Biochemist: The target is a SpoVT-AbrB domain-containing protein from Vulcanisaeta, and the site mixes greasy side chains with charged ones. How does an antibody Fv cover the first kind without stranding the second away from water? Here are the sequences, each chain numbered sequentially.

Target: MTFTEEIKVGRKGLPVNELPYTIKVYINNQVLVPANLVRSLGLDKVKYVSVIMEYNGYKIEVDNVKLLRTRHTASRQFTIPKEIREKYGIRPFDNVTIHMIIPRQAPPPLKN

Starting Fv: VH: EVKLLESGPGLVAPSESLSITCTISGFSLTRSTISWIRQPPGKGLEWLGVITIFGKTYFNSLFKSRLSITRDNSKSQVFLEMDSLQTDDTAMYYCAKSKNVMAMDYWGQGTSVTVSS VL: EIVMTQSPKFMSTSIGDRVNITCKATQNIDTLVTWYQQKPGQSPQALIFLADSRYTGVPARFTGSGSGTDFTLTINNVKSEDLADYFCLQFTNYLFTFGSGTKLEIK

Backbone model:
């Protein structure tokens, strides 16, 4: 039994603009947040998020990750932390389902 | 169609406990955060607490010692329990959902609770 | 604890006017503010999220601005249906705080 639930965005070529969505992890362990979703969630100026995602039946909270820009597009991406990847066995090209993307305040600068 | 419906006792005697049920349709509790909010008559909104998709709860510090929020995903229900009610707990009580924690985008109609002898 | 100070408490305006409602946070909250409208006898409805993004179906005459500690909801070309209470909400760290509210009356 899989906990991955696929929301079909429509026919071939339609962009992802809703949560949840299922997507493959990039070779560099980053996950795309498509441009239409960035706009619909109002994330254009958000620098940090927490992400609630699902992988192989596990519901995983990825806390307070930087929302990285891409060149010349409105899409964003975030890196799945190494600790999380090692704990759950997440590898490039695996499917993950993104359930929530929660805007967070930027963390304060480190004092030391 | 997304709907939330609060169901509560209406009238509660002082020092008694309050139980309110939020019944959900048109979405899954496993993908939505549910908040509880109240509004005393003629006053503003007071956030009480939230239950997240993993079942973790956060509470307004003013109410934390008296509140419990639980859920039953199979029944599509979220429960608010509040202990030791006083007359100033008289309010309209709402449940609301958000896809992200940032906003409560769908609200129930509310249920009126009066605390009176 | 983050307190949201909302002003004015009351505003009386005419149809067609421009109205500004402000919220000030006791500390930096970036853009983590939502604005709500509550018409008489109704539940609140969301207008603006993340300080400046309109919810679907909200008329363009509603705009939001600000970051850090100072936030503004602007209603351009006020209409009779805009008679309502308006609230800001901050939502850092799953600990939400509403502003005290602004009652908007139409002359």

Structural biologist: All structures and outcomes here are computed, not measured. Initially, VH I53 and F54 rest on target I52, VH V101 and VL Y94 on target I102, and VL L32 along target P103 to Q105. VL D52 pairs with target K45.

Biochemist: What does VH I53→V/S98→W do?

Structural biologist: Predicted affinity holds level. In CDR-H2, the shorter valine keeps target I52 but loses M100, while the CDR-H3 tryptophan reaches target I102. Gains and losses may cancel, and the parent stays.

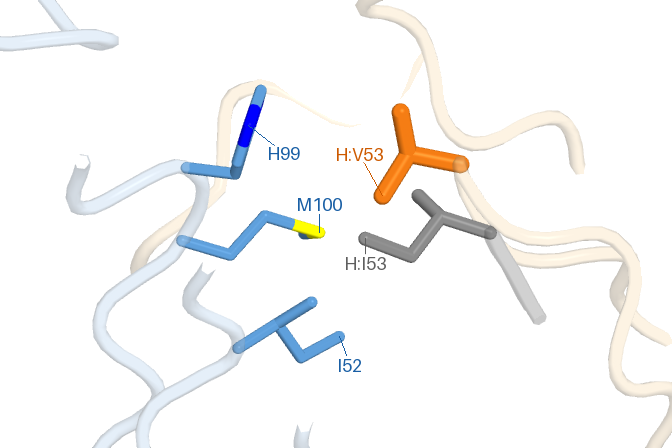
VH I53→V near target I52, H99 and M100, with the old side chain gray, the new one orange and target residues blue. The close-ups each come from a single predicted structure, whose polar contacts are dashed; a bond that most other predictions lack is treated as absent in the text.

Biochemist: And VH I53→Y/V101→N with VL T92→I?

Structural biologist: Again, predicted affinity hardly moves. Tyrosine covers target I52 and M100 as isoleucine does, asparagine adds target M100 to its I102 contact, and VL I92 sits more firmly against target Q105. The extra contact brings no evident benefit, so none is kept.

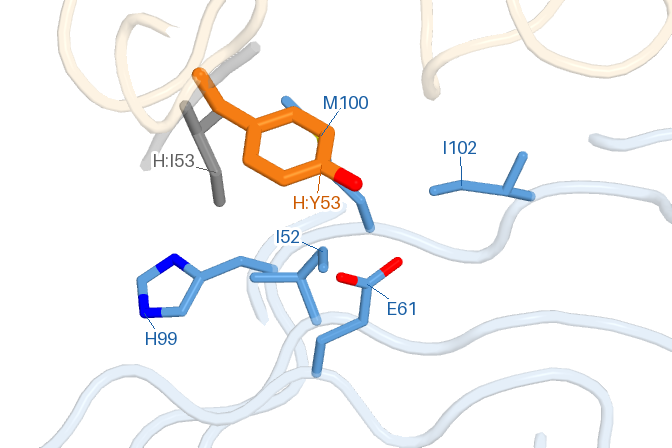
VH I53→Y beside target I52, E61, H99, M100 and I102.

Biochemist: How about VH V101→L with VL N28→Q/L32→H?

Structural biologist: Predicted affinity falls, and the variant has no reliable placement. In the parent, VH V101 touches target I102, the VL N28 backbone hydrogen-bonds to target Q105, and VL L32 lines target P103 to Q105. Polar histidine may fit that stretch poorly, but no substitution is isolated.

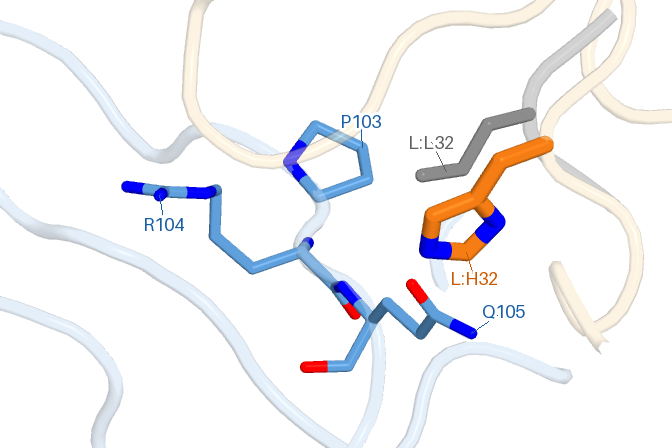
VL L32→H with target P103, R104 and Q105.

Biochemist: What comes of VH N100→W with VL L50→Q/Y94→E?

Structural biologist: Predicted affinity is essentially unchanged, so the parent stands. The binder shifts, and VH position 100 trades a backbone hydrogen bond at target I101 for one at S40, also contacting L41. VL E94 exchanges packing on target I102 for a salt bridge to R104, while VL Q50 only grazes the patch leucine covers.

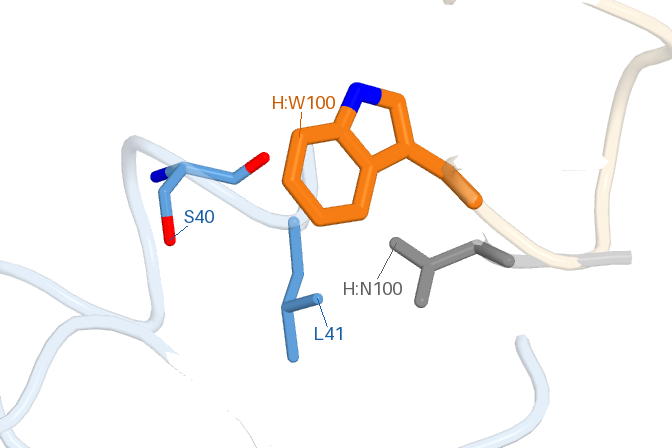
VH N100→W near target S40 and L41, with the old binder superposed on the new pose.

Biochemist: What about VL T31→V/Y55→F?

Structural biologist: Predicted affinity rises, making this the parent. Each substitution removes a hydroxyl from a residue without steady target contact. In CDR-L1, valine now leans on target K45, plausibly favoring its hydrocarbon stem; VL F55 stays clear of the target. VL S53 also gains a hydrogen bond to that lysine, and VH K56 a salt bridge to target E61. The two substitutions' contributions cannot be separated.

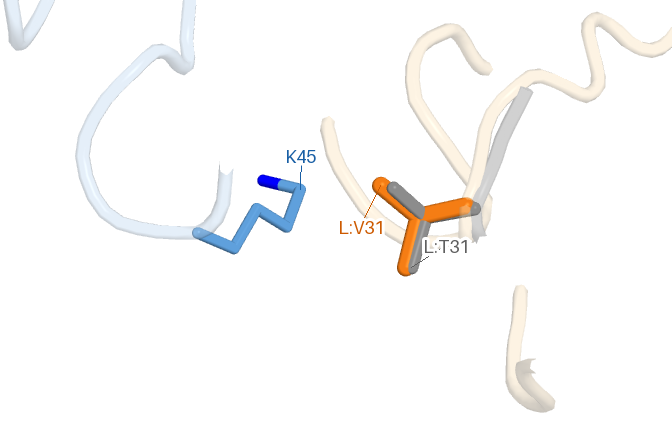
VL T31→V beside target K45.

Biochemist: On that parent, VH T33→A/I53→P with VL F49→G?

Structural biologist: Predicted affinity falls sharply, with no dependable pose. The parent has VH T33 on target M100, VH I53 across target I52, H99 and M100, and the VL framework's F49 on target L41. Shrinking all three may strip too much hydrophobic cover.

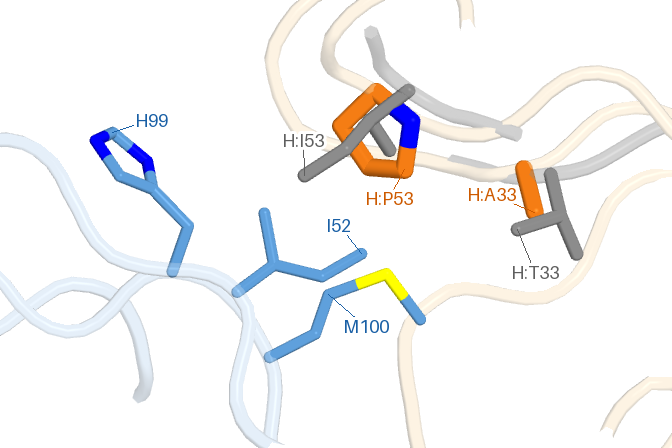
VH I53→P/T33→A near target I52, H99 and M100.

Biochemist: And VH I53→L/K99→R/M102→R?

Structural biologist: There is a steep fall in predicted affinity, and the binding arrangement is uncertain. In the parent, VH I53 covers target I52, H99 and M100, VH K99 brushes M100, and VH M102 meets target P103. Putting a charge against that nonpolar proline is my suspect, though only by inference.

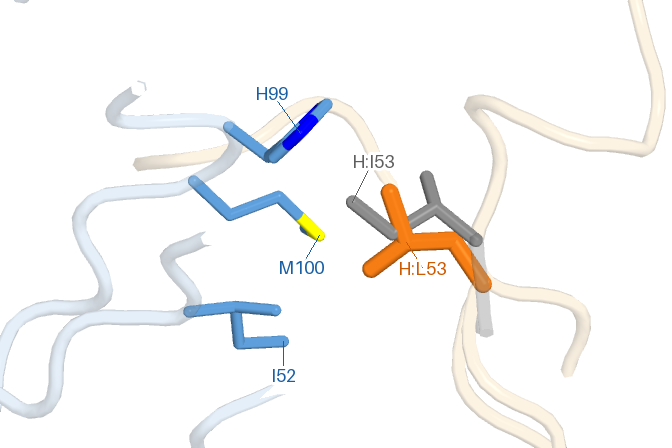
VH I53→L with target I52, H99 and M100.

Biochemist: What happens with VH N100→L and VL I29→S?

Structural biologist: Predicted affinity falls, although leucine fits more closely against target L41 and P103 than asparagine. VL position 29 has no steady target contact either way, but serine might loosen CDR-L1. Its neighbors do rearrange: VL D30 gains a salt bridge to target R104, while VL V31 leaves target K45 and VL L32 leaves R104. The VH K56 salt bridge also goes.

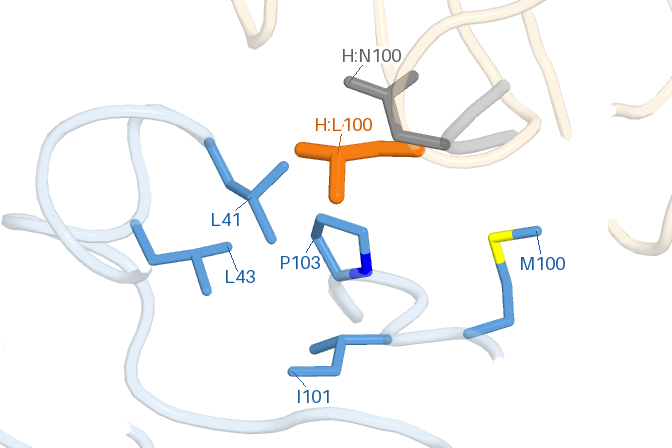
VH N100→L among target L41, L43, M100, I101 and P103.

Biochemist: How does VH K56→P with VL L50→G/Y94→Q fare?

Structural biologist: Here predicted affinity falls. Proline cannot pair with target E61, and glycine gives up leucine's hold on target G42, V46 and P103, though glutamine still reaches target I102. The binder moves, also losing CDR-L2 contacts with target K45. Any of these losses could contribute.

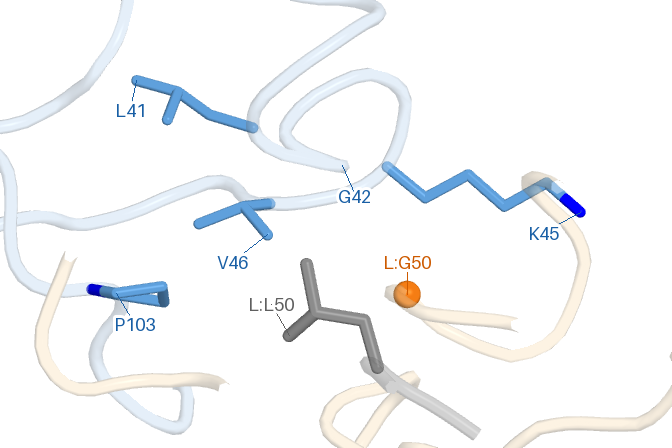
VL L50→G near target L41, G42, K45, V46 and P103.

Biochemist: And VH K56→I with VL Y94→V?

Structural biologist: Predicted affinity falls a long way. Isoleucine forfeits the salt bridge to target E61, and valine scarcely reaches target I102, which tyrosine covers. VL V31 also slips off target K45. Both variants replacing VH K56 decline, hinting that its charge helps, but each also alters VL Y94.

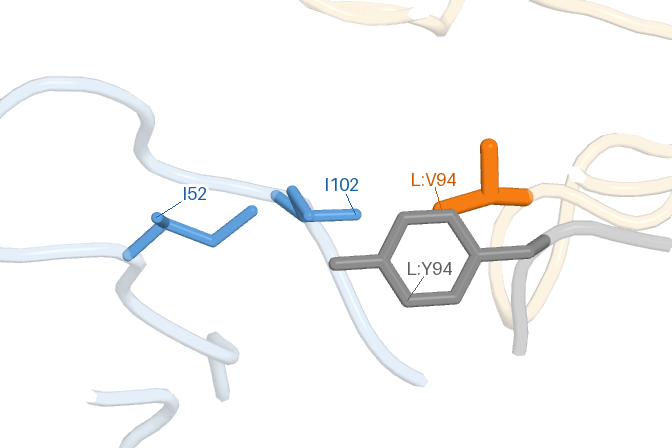
VL Y94→V with target I52 and I102.

Biochemist: What does VH K99→F with VL S53→N give?

Structural biologist: A rise in predicted affinity, and a new parent. In CDR-H3, a lysine skimming target M100 becomes a ring lying on target L41, a sensible partner for leucine. VL N53 loses serine's hydrogen bond to target K45 and only brushes G42 and D44. As the binder shifts, VL V31 and D52 also stop packing against K45, so I suspect the phenylalanine drives the gain.

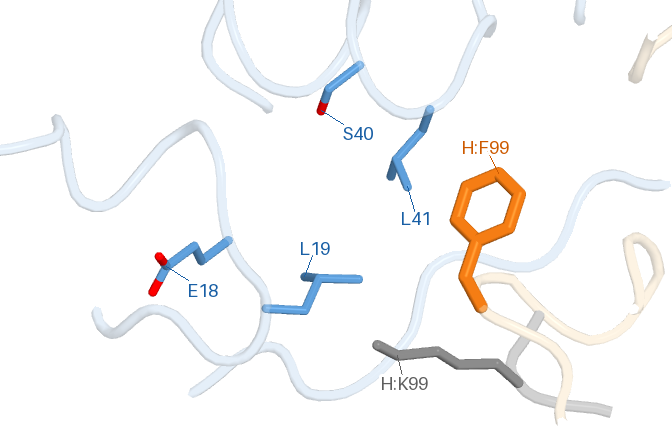
VH K99→F near target E18, L19, S40 and L41.

Biochemist: Then VL N53→S/N93→Y?

Structural biologist: Predicted affinity stays about the same, as does the parent. Serine recovers the bond to target K45. In CDR-L3, tyrosine replaces a hydrogen bond to target R104 with one to E61 and lies against S50, I102 and R104. But the pose moves and VL F49 leaves target L41 and G42, perhaps offsetting those gains.

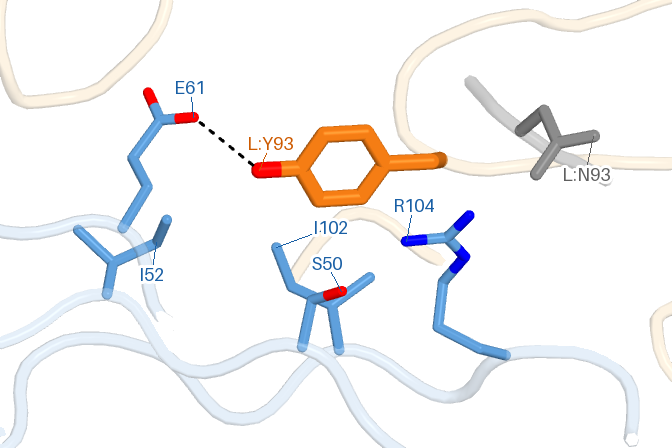
VL N93→Y among target S50, I52, E61, I102 and R104.

Biochemist: What about VH R31→M/M102→W with VL N28→S?

Structural biologist: Predicted affinity falls. With the pose shifted, VH position 31 moves from target P20 to H99, tryptophan adds target I102 to methionine's P103 contact, and serine keeps the backbone bond to target Q105. These contacts do not explain the decline.

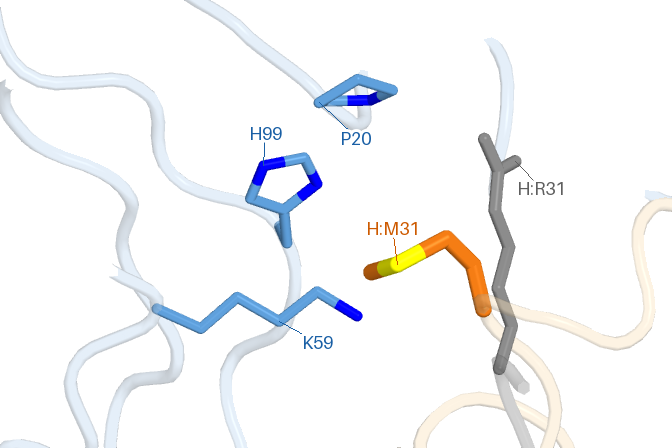
VH R31→M with target P20, K59 and H99.

Biochemist: And VH T33→F/I53→P with VL T92→V?

Structural biologist: This time predicted affinity rises, and the variant becomes the parent. In CDR-H1, phenylalanine covers target M100 and I102, where threonine only skims M100. Proline retains just target I52, and VL V92 settles against target Q105. The binder repositions, extending VH F54 onto target I60 and E61 and letting the VH T30 backbone hydrogen-bond to target K59, while VH F99 leaves target L41. Proline also appears in the much poorer variant with VH A33 and VL G49, so its effect may depend on other residues supplying hydrophobic cover.

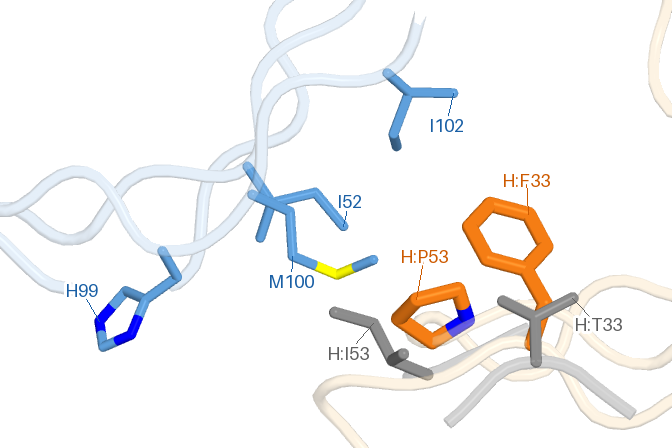
VH I53→P/T33→F near target I52, H99, M100 and I102.

Biochemist: What is the result of VH F54→R/Y106→N?

Structural biologist: Predicted affinity falls. Arginine forms a salt bridge with target E61 but abandons the ring's contacts with I52, K59 and I60. Asparagine loses a faint touch on target K12. The pose shifts, and VH P53 and T30 lose their partners too, suggesting that an ion pair cannot replace this packing.

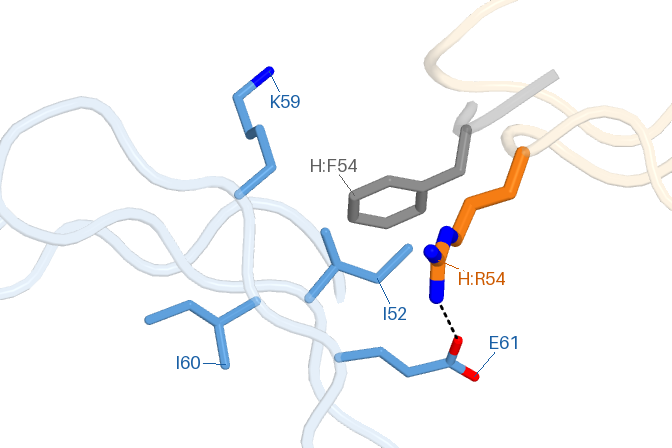
VH F54→R with target I52, K59, I60 and E61.

Biochemist: Which design is best overall?

Structural biologist: The one carrying VH T33→F/I53→P/K99→F and VL T31→V/S53→N/Y55→F/T92→V. Its predicted affinity is far above the starting design's, and its interface is modelled with confidence.

Final Fv: VH: EVKLLESGPGLVAPSESLSITCTISGFSLTRSFISWIRQPPGKGLEWLGVITPFGKTYFNSLFKSRLSITRDNSKSQVFLEMDSLQTDDTAMYYCAKSFNVMAMDYWGQGTSVTVSS VL: EIVMTQSPKFMSTSIGDRVNITCKATQNIDVLVTWYQQKPGQSPQALIFLADNRFTGVPARFTGSGSGTDFTLTINNVKSEDLADYFCLQFVNYLFTFGSGTKLEIK

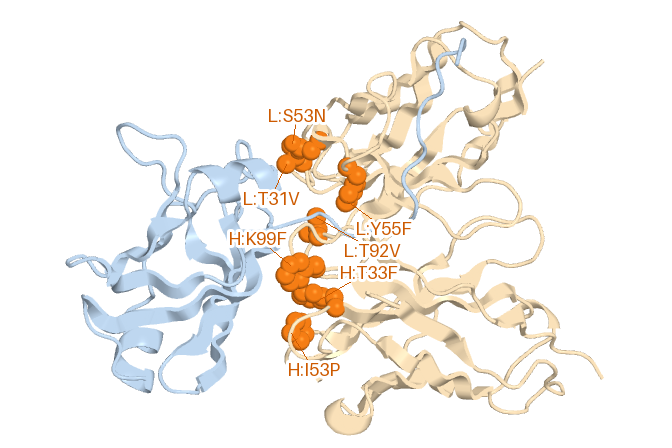
The final complex, with the target pale blue, the binder pale orange and side chains that differ from the start as orange spheres.

Biochemist: So what does this target want from a binder?

Structural biologist: The predictions favor broad hydrophobic cover. Aromatic VH F33 and F99 meet target M100, with F33 and VH M102 on I102. VH F54 spans target I52 and K59 to E61, beside a compact P53. VH V101 and VL F49 cover target L14 and L41, with VL F55 also on L14. Aliphatic VL L50, L32 and V92 follow target P103 to Q105.

Around that core, they favor matched polar partners: acidic VL D52 for target K45, VL N93 and Y94 hydrogen-bonding to target R104, and VH N100 and VL D30 bonding to the target backbone at I101 and A106.

They argue against arginine at VH 54 or 102, glycine at VL 49 or 50, and removing VH K56 while shrinking VL Y94. Since substitutions always come in groups, each warning is an inference. Extra contacts alone often leave predicted affinity no higher, so judge a new side chain by what the rest of the interface gives up.